# Side-chain replacements in a minibinder against 2-aminoadipate transaminase

The chemical problem at this site on the Burkholderia 2-aminoadipate transaminase was one of mixed character. Hydrophobic side chains lay beside exposed backbone groups and charged helices, so a binder had to reconcile nonpolar packing with hydrogen bonding and charge.

Target sequence: MFEDNLARMTRTIEACFPPGTKVSRPAGGFVLWLELPKRFDSRALFDAALEQGICFAPGDIFSASRRFRHCLRLSAGHVWNEHIEDGVRCLGRLAQAQLAR

Starting 66-residue binder: SREEEARKKAKEILKSNKPDEEKVKEFIKWSRENGGRFAFLDPDLESEPIKKIYKKVIDRLKKLAQ

Predicted structure:
């Protein structure tokens, strides 16, 4: 059941993403919305993650105004296994590396 | 290895006779069923916004298949 995926993904995000990351569950699907510190650039994370073979929805694609530049969306409507968990951990490491610059 | 499985699937999809958008959706569906790293996208819920990134995604899929 995808409800378990949401909980597992949230716990992994809390363990691996930068301090100050806020996680919410928008209505209408098995997705999580992440809001990182305001200086974070989700397009830069998208490009870095894509080089690692990871793809997600950067917040920038949801507004022409750059309003969600520091946000991203992760679908949880998939099987859960070690590869998914490793993918979330990888995203967290890349996000922390960006903010440490 | 999972990287080898993803590479083989990417090669298979890229050889298919369909638009790049459909190739991307097929790889996302495979990823969701197998725990691949494109599993964080939902093609059915993201159709209009995801079009903004399809070119980058298909270019990466091509690189993965190499």
């Amino acid at each position: 059941m995808f409800e378990d995926n949401l909980a597992r993904m949230t716990r992994t995000i809390e363990a691996c993403f930068p301090p100050g990351t806020k996680v919410s569950r928008p209505a209408g699907g098995f997705v999580l919305w992440l809001e990182l510190p305001k200086r974070f650039d989700s397009r830069a994370l998208f490009d870095a993650a894509l080089e690692q073979g990871i793809c997600f929805a950067p917040g920038d694609i949801f507004s022409a105004s750059r309003r969600f530049r520091h946000c991203l969306r992760l679908s949880a409507g998939h099987v859960w296994n070690e590869h998914i968990e490793d993918g979330v951990r990888c995203l967290g490491r890349l996000a922390q590396a960006q903010l440490a610059r | 290895s999972r990287e080898e499985e993803a590479r083989k699937k990417a090669k298979e999809i890229l050889k298919s006779n369909k638009p790049d958008e459909e190739k991307v959706k097929e790889f996302i569906k495979w990823s969701r069923e197998n725990g691949g790293r494109f599993a964080f996208l939902d093609p059915d819920l993201e159709s209009e916004p995801i079009k903004k990134i399809y070119k980058k995604v298909i270019d990466r899929l091509k690189k993965l298949a190499q």

All structures, and all judgments of whether binding rose, fell or held, were computed rather than measured. Each candidate carried two replacements in the binder and was compared with the current lead, initially the starting design.

## The central loop and its flanking helices

Replacing Phe38 with Tyr and Arg60 with Lys was predicted to boost affinity. In the binder's central loop, Tyr38 kept the packing on target Cys55 and added Gly53. On the third helix, Lys60 still touched target Leu50 and hydrogen-bonded to the Glu51 backbone, but gave up arginine's other contacts. The broader ring contact may have helped, although the two effects could not be separated. This candidate became the current lead.

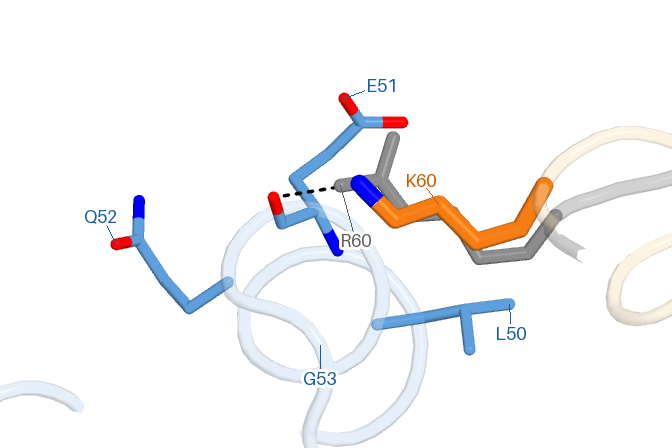
Arg60 to Lys beside target Leu50 and Glu51, with the old side chain gray, the new one orange and target residues blue. In every panel, a dashed line is a polar contact in that particular model; the discussion ignores those that don't recur across predictions.

With Glu33 changed to Gln and Arg37 to Met, the binder was predicted to underperform the current lead. Position 33, on the second helix, only grazed target Val79 in either form. Met37 preserved packing on target Ile54 and Gly87 but lost arginine's salt bridge to Asp86 and its hydrogen bonds, the likelier source of the decline.

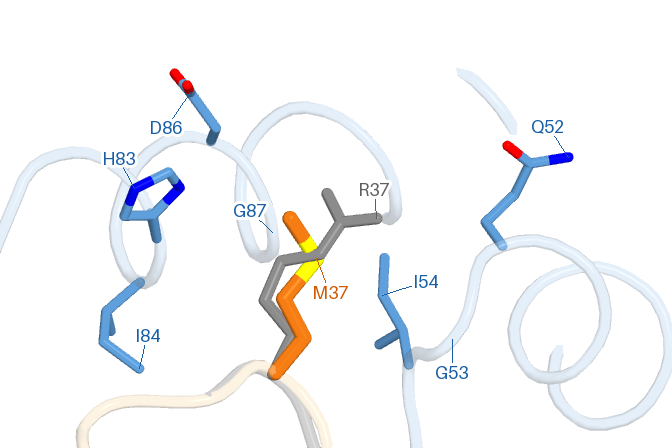
Arg37 to Met among target Ile54, His83, Asp86 and Gly87.

Arg32 to Glu together with Tyr38 to Phe appeared to leave predicted affinity far lower. From the second helix, Arg32 had hydrogen-bonded to target Ser75, Gly77 and Val79 and packed on His78, whereas Glu32 held no stable contact. Phe38 still lay against target Gly53 and Cys55, suggesting that the shorter, acidic residue at 32 cost more.

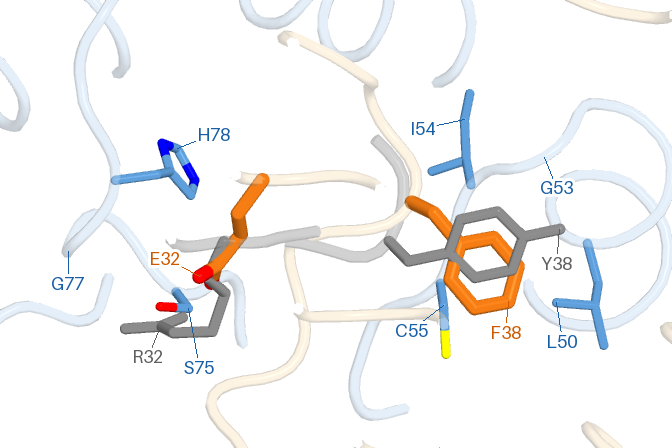
Tyr38 to Phe and Arg32 to Glu, with target Gly53, Cys55, Gly77 and His78.

Changing Arg37 to Tyr and Phe40 to Thr severely compromised modelled affinity. Phe40 had occupied a hydrophobic pocket lined by target Met9, Ile54, Phe56, Leu74, Ile84 and Val88, but the small, polar threonine reached only Ser75 and His78. Tyr37 touched just target Gly53, without the salt bridge. The binder shifted position, plausibly because neighbouring anchors were lost together.

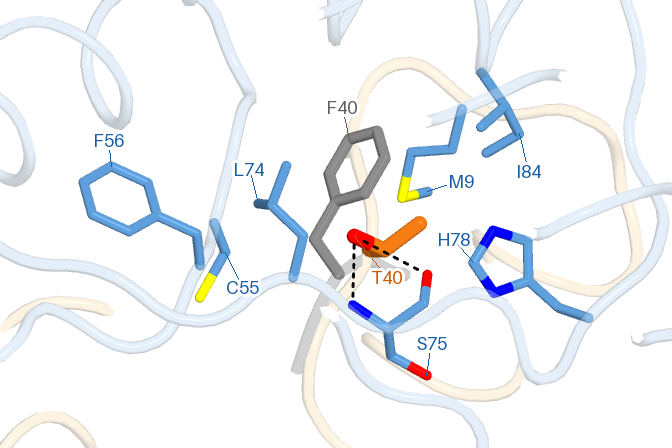
Phe40 to Thr near target Met9, Phe56, Leu74, Ser75 and Ile84.

The candidate bearing Ala39 to Met and Lys60 to Asn fell short of the current lead in the predictions. Ala39 had rested against target His78, but methionine found no lasting contact, and binder Arg32 also lost that histidine. Asn60 stayed on target Leu50, hydrogen-bonding to its backbone instead of that of Glu51. A longer side chain may have fitted poorly at 39.

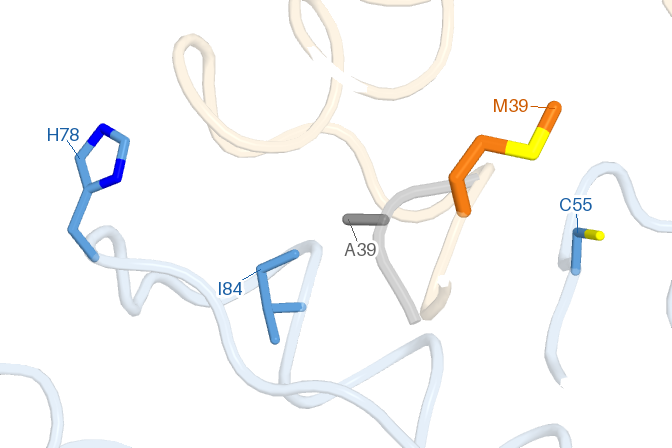
Ala39 to Met near target Cys55, His78 and Ile84.

After replacement of Arg32 with Ser and Ala39 with Lys, expected affinity was much lower. No reliable binding arrangement emerged, so new contacts could not be assigned. Both original residues had packed on target His78, and shortening one while giving the other length and charge may have undermined that patch.

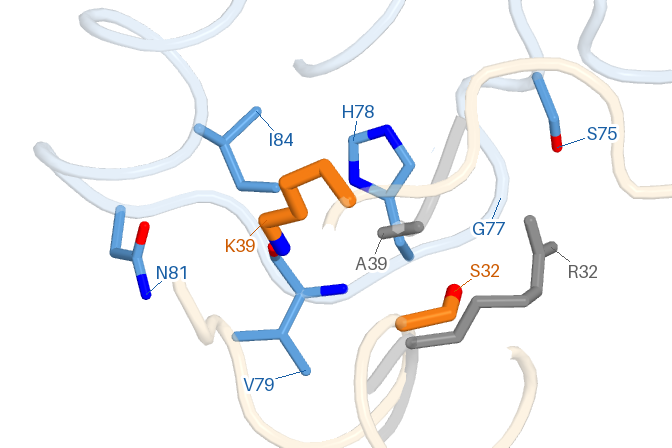
Ala39 to Lys and Arg32 to Ser, laid onto the earlier design's pose near target Gly77, His78 and Val79.

Leu41 to Lys combined with Lys56 to Val was predicted to weaken binding greatly. Again, the binder could not be placed with confidence. Leu41 had packed on target Phe56, a poor neighbour for a charge. On the third helix, Lys56 had formed a salt bridge with target Asp47 that valine could not supply. Either loss could have contributed.

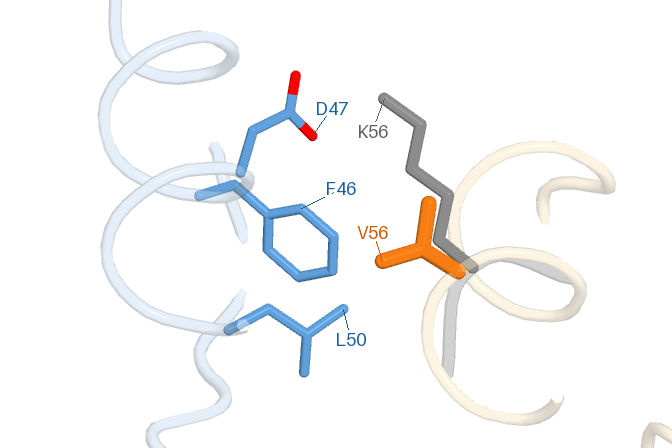
Lys56 to Val, laid onto the earlier design's pose beside target Phe46, Asp47 and Leu50.

With Ala39 changed to Ile and Pro49 to Lys, the modelled binder trailed the current lead by a wide margin. Ile39 exchanged packing on target His78 for a hydrogen bond from its own backbone, and binder Arg37 lost its backbone bond to target Cys55. Just before the third helix, Lys49 kept proline's contact with target Phe62 but not Ile61. The branched isoleucine may have distorted the central loop.

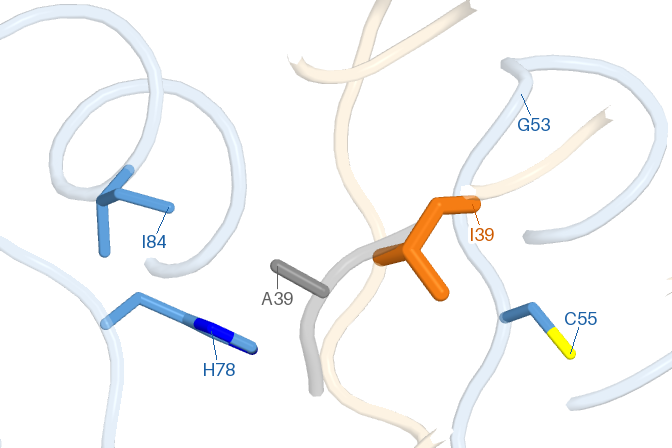
Ala39 to Ile near target Cys55, His78 and Ile84.

Phe40 to Leu with Pro49 to Gln seemed to leave predicted affinity higher. Leu40 touched less of the pocket but retained target Phe56 and Val88, added His78 and kept its backbone bonds to Cys55 and Ser75. Gln49 packed on target Ile61 and Ala64, leaving Phe62. Binder Arg37 gained hydrogen bonds to target His83, so a smaller hydrophobe may have let the loop settle better. Both replacements entered the current lead.

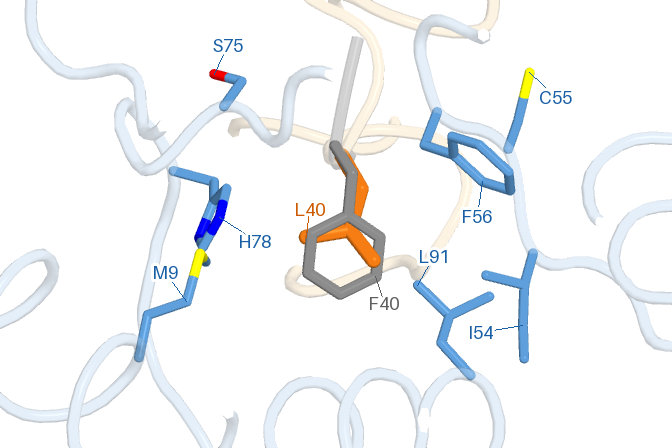
Phe40 to Leu among target Met9, Ile54, Phe56 and His78.

Replacing Arg32 with Met and Lys60 with Ala raised computed affinity. Met32 lost the hydrogen bond to target Gly77 but preserved packing on His78 and the backbone bond to Val79. Ala60 touched only target Leu50, on which binder Lys56 now packed too. Neither positive charge was apparently essential, although the contacts did not clearly explain the gain. This candidate became the current lead.

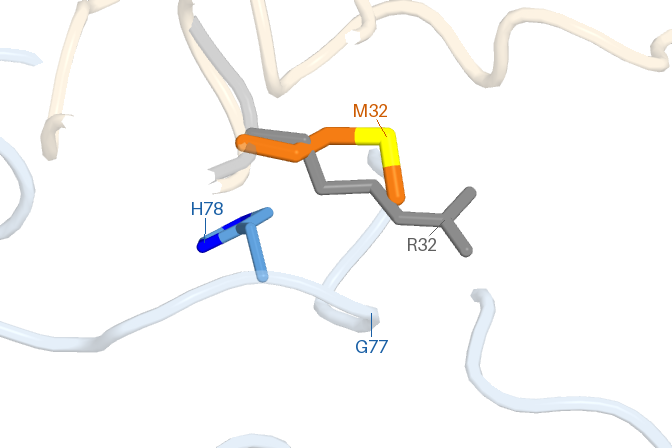
Arg32 to Met beside target Gly77 and His78.

## The approach to the third helix

With Ser47 changed to Phe and Gln49 to Asn, the binder was expected to bind less well than the current lead. Ser47 had hydrogen-bonded to the backbone of target Ile61, whereas phenylalanine, lacking a hydroxyl, made no persistent contact. The shorter Asn49 kept target Ile61 but no longer reached Ser63 or Ala64. Both replacements probably loosened the hold on this target loop.

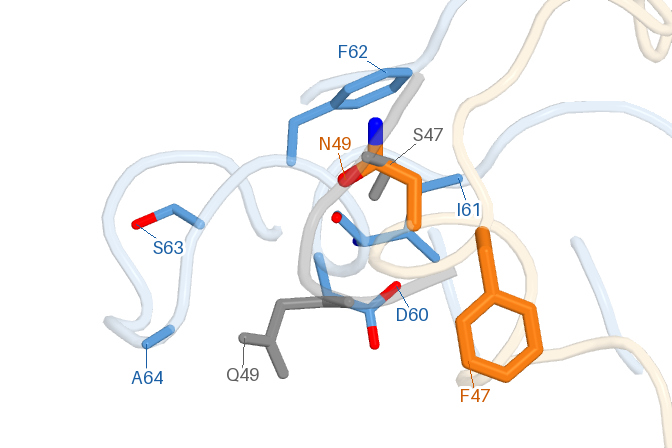
Gln49 to Asn and Ser47 to Phe along the target loop from Asp60 to Ala64.

## The central loop and the surrounding rim

Gly36 to Ser with Ala39 to Val left modelled affinity markedly lower. Ser36, like glycine, only brushed the target near Ile84. Val39 resembled the earlier isoleucine, trading packing on target His78 for a backbone hydrogen bond, while binder Arg37 lost its bonds to target Cys55 and His83. Branching at 39 again seemed to disturb the loop.

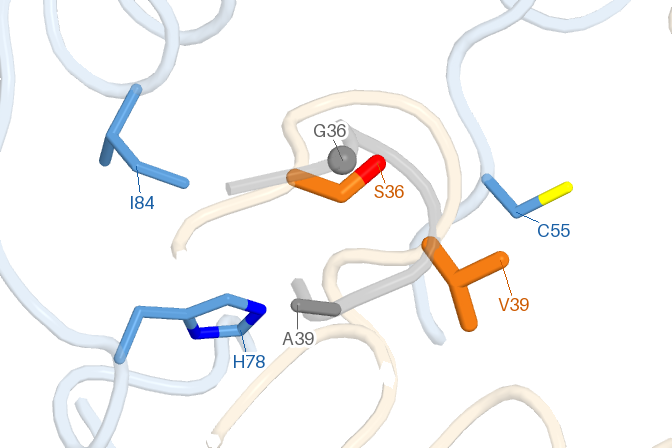
Ala39 to Val and Gly36 to Ser near target Cys55, His78 and Ile84.

Changing Tyr38 to Phe and Lys63 to Tyr was predicted to compromise affinity. Phe38 packed on target Leu50, Gly53 and Cys55 just as tyrosine had, so its contacts did not explain the result. Near the end of the third helix, Lys63 had only skimmed target Glu51, and Tyr63 made no steady contact. A weak electrostatic attraction may have been lost.

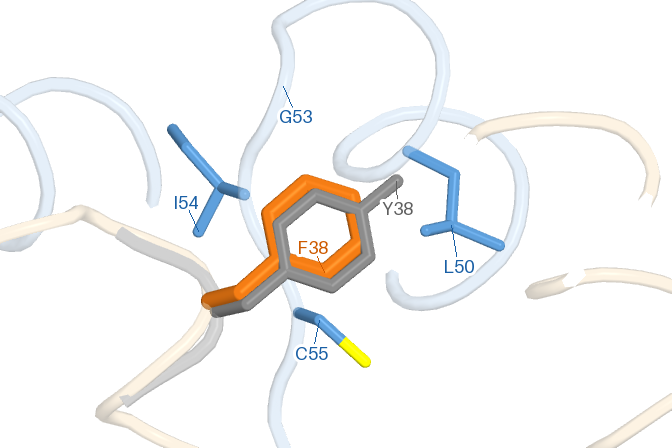
Tyr38 to Phe against target Leu50, Gly53 and Cys55.

The binder carrying Arg37 to Met and Ala39 to Ser was computed to perform far below the current lead. Met37 touched only target Gly53, abandoning the Asp86 salt bridge, the hydrogen bonds to His83 and Cys55, and the packing on Ile54. Ser39 still packed on target His78, which pointed to the missing arginine as the larger problem.

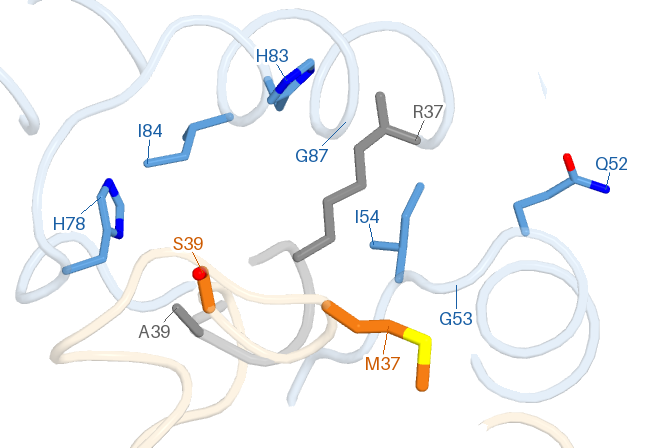
Arg37 to Met and Ala39 to Ser near target Ile54, His78, His83 and Gly87.

Leu41 to Gln alongside Asp42 to Glu appeared to lower predicted affinity sharply. Gln41 kept leucine's contacts with target Cys55, Phe56 and Ala57 and added a hydrogen bond to the Phe56 backbone, but placed a polar amide on a largely nonpolar surface. Glu42 turned toward target Val31 and Ser75, losing aspartate's salt bridge to Arg73. The new hydrogen bonds seemingly did not compensate.

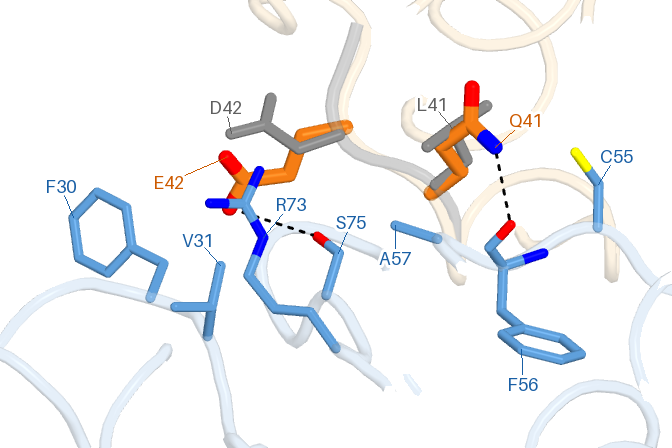
Leu41 to Gln and Asp42 to Glu near target Val31, Phe56, Arg73 and Ser75.

Replacing Gly36 with His and Ile50 with Phe largely spared predicted affinity. His36 made only glancing contact with target Gly53, His83 and Ile84. At the start of the third helix, Phe50 lost isoleucine's packing on target Ile61, which binder Lys52 picked up. Both positions seemed peripheral, and the current lead was retained.

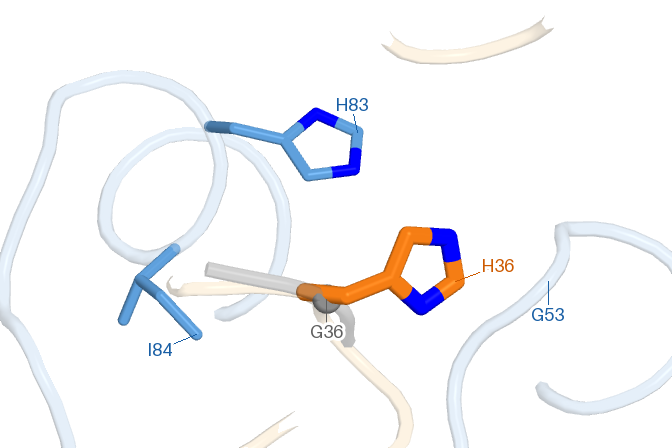
Gly36 to His near target Gly53, His83 and Ile84.

With Met32 changed to Lys and Arg37 to Ile, the binder greatly underperformed the current lead in the predictions. Lys32 kept methionine's contacts and added a hydrogen bond to target Ser75. Ile37 packed on target Gly53, Ile54 and His83 but formed neither arginine's hydrogen bonds nor the Asp86 salt bridge. Packing alone again appeared insufficient at 37.

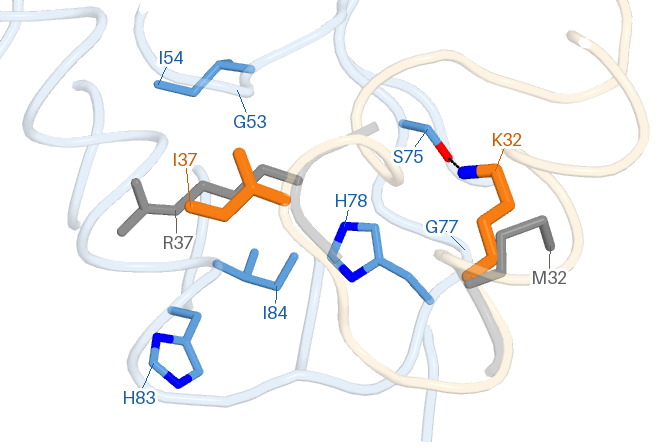
Arg37 to Ile and Met32 to Lys among target Ile54, Ser75, His78 and His83.

Tyr38 to Phe paired with Ile53 to Phe seemed to leave expected affinity lower. Phe38 again matched tyrosine's contacts. On the third helix, Phe53 kept target Phe46 and Pro58 and extended to Arg43, Asp60 and Ile61. However, binder Lys52 lost its hydrogen bonds to target Arg43 and Asp60, and its charge came close to that of the arginine. The larger ring may have crowded its neighbours.

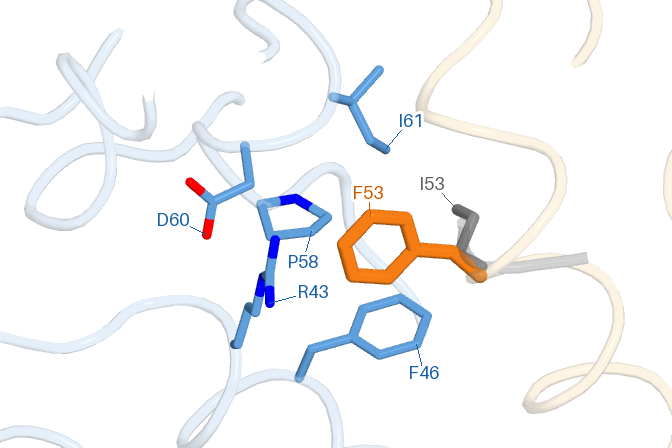
Ile53 to Phe among target Arg43, Phe46, Pro58, Asp60 and Ile61.

## What the predictions favored

The best design carried Met32, Tyr38, Leu40, Gln49 and Ala60. It was predicted to bind far better than the starting design, with a confidently modelled interface.

Final sequence: SREEEARKKAKEILKSNKPDEEKVKEFIKWSMENGGRYALLDPDLESEQIKKIYKKVIDALKKLAQ

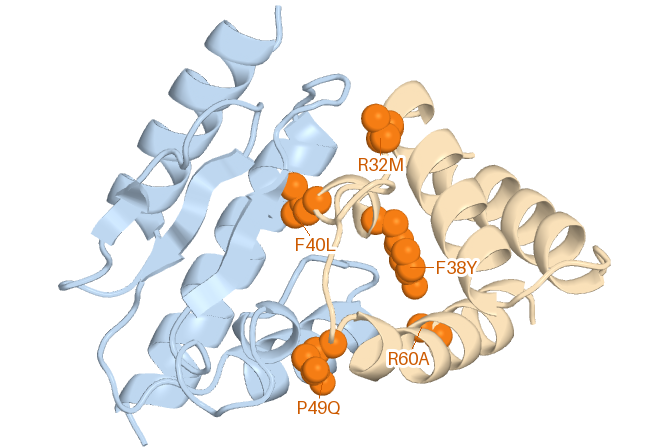
The final complex, with the target pale blue, the binder pale orange and side chains that differ from the start as orange spheres.

Because replacements came in pairs, individual preferences remained inferences. The predictions favored a central binder loop whose backbone bonded to target Cys55 and Ser75, with Arg37 engaging target Asp86 and His83. Every candidate lacking that arginine fared worse. The loop was best served by tyrosine at 38, a small alanine at 39 against target His78, hydrophobic leucines at 40 and 41 around target Phe56, and aspartate at 42 facing target Arg73.

Outside that loop, the predictions favored methionine at 32 on target His78, Ser47 and Gln49 along target Ile61, isoleucine at 53 on target Phe46, and Lys56 paired with target Asp47. Alanine sufficed at 60, while positions 36 and 50 tolerated larger rings.

The predictions disfavored long or branched side chains at 39, polar ones at 40 and 41, and an acidic or very short one at 32. Phenylalanine in place of Tyr38 appeared only in weaker candidates, for reasons the contacts did not reveal.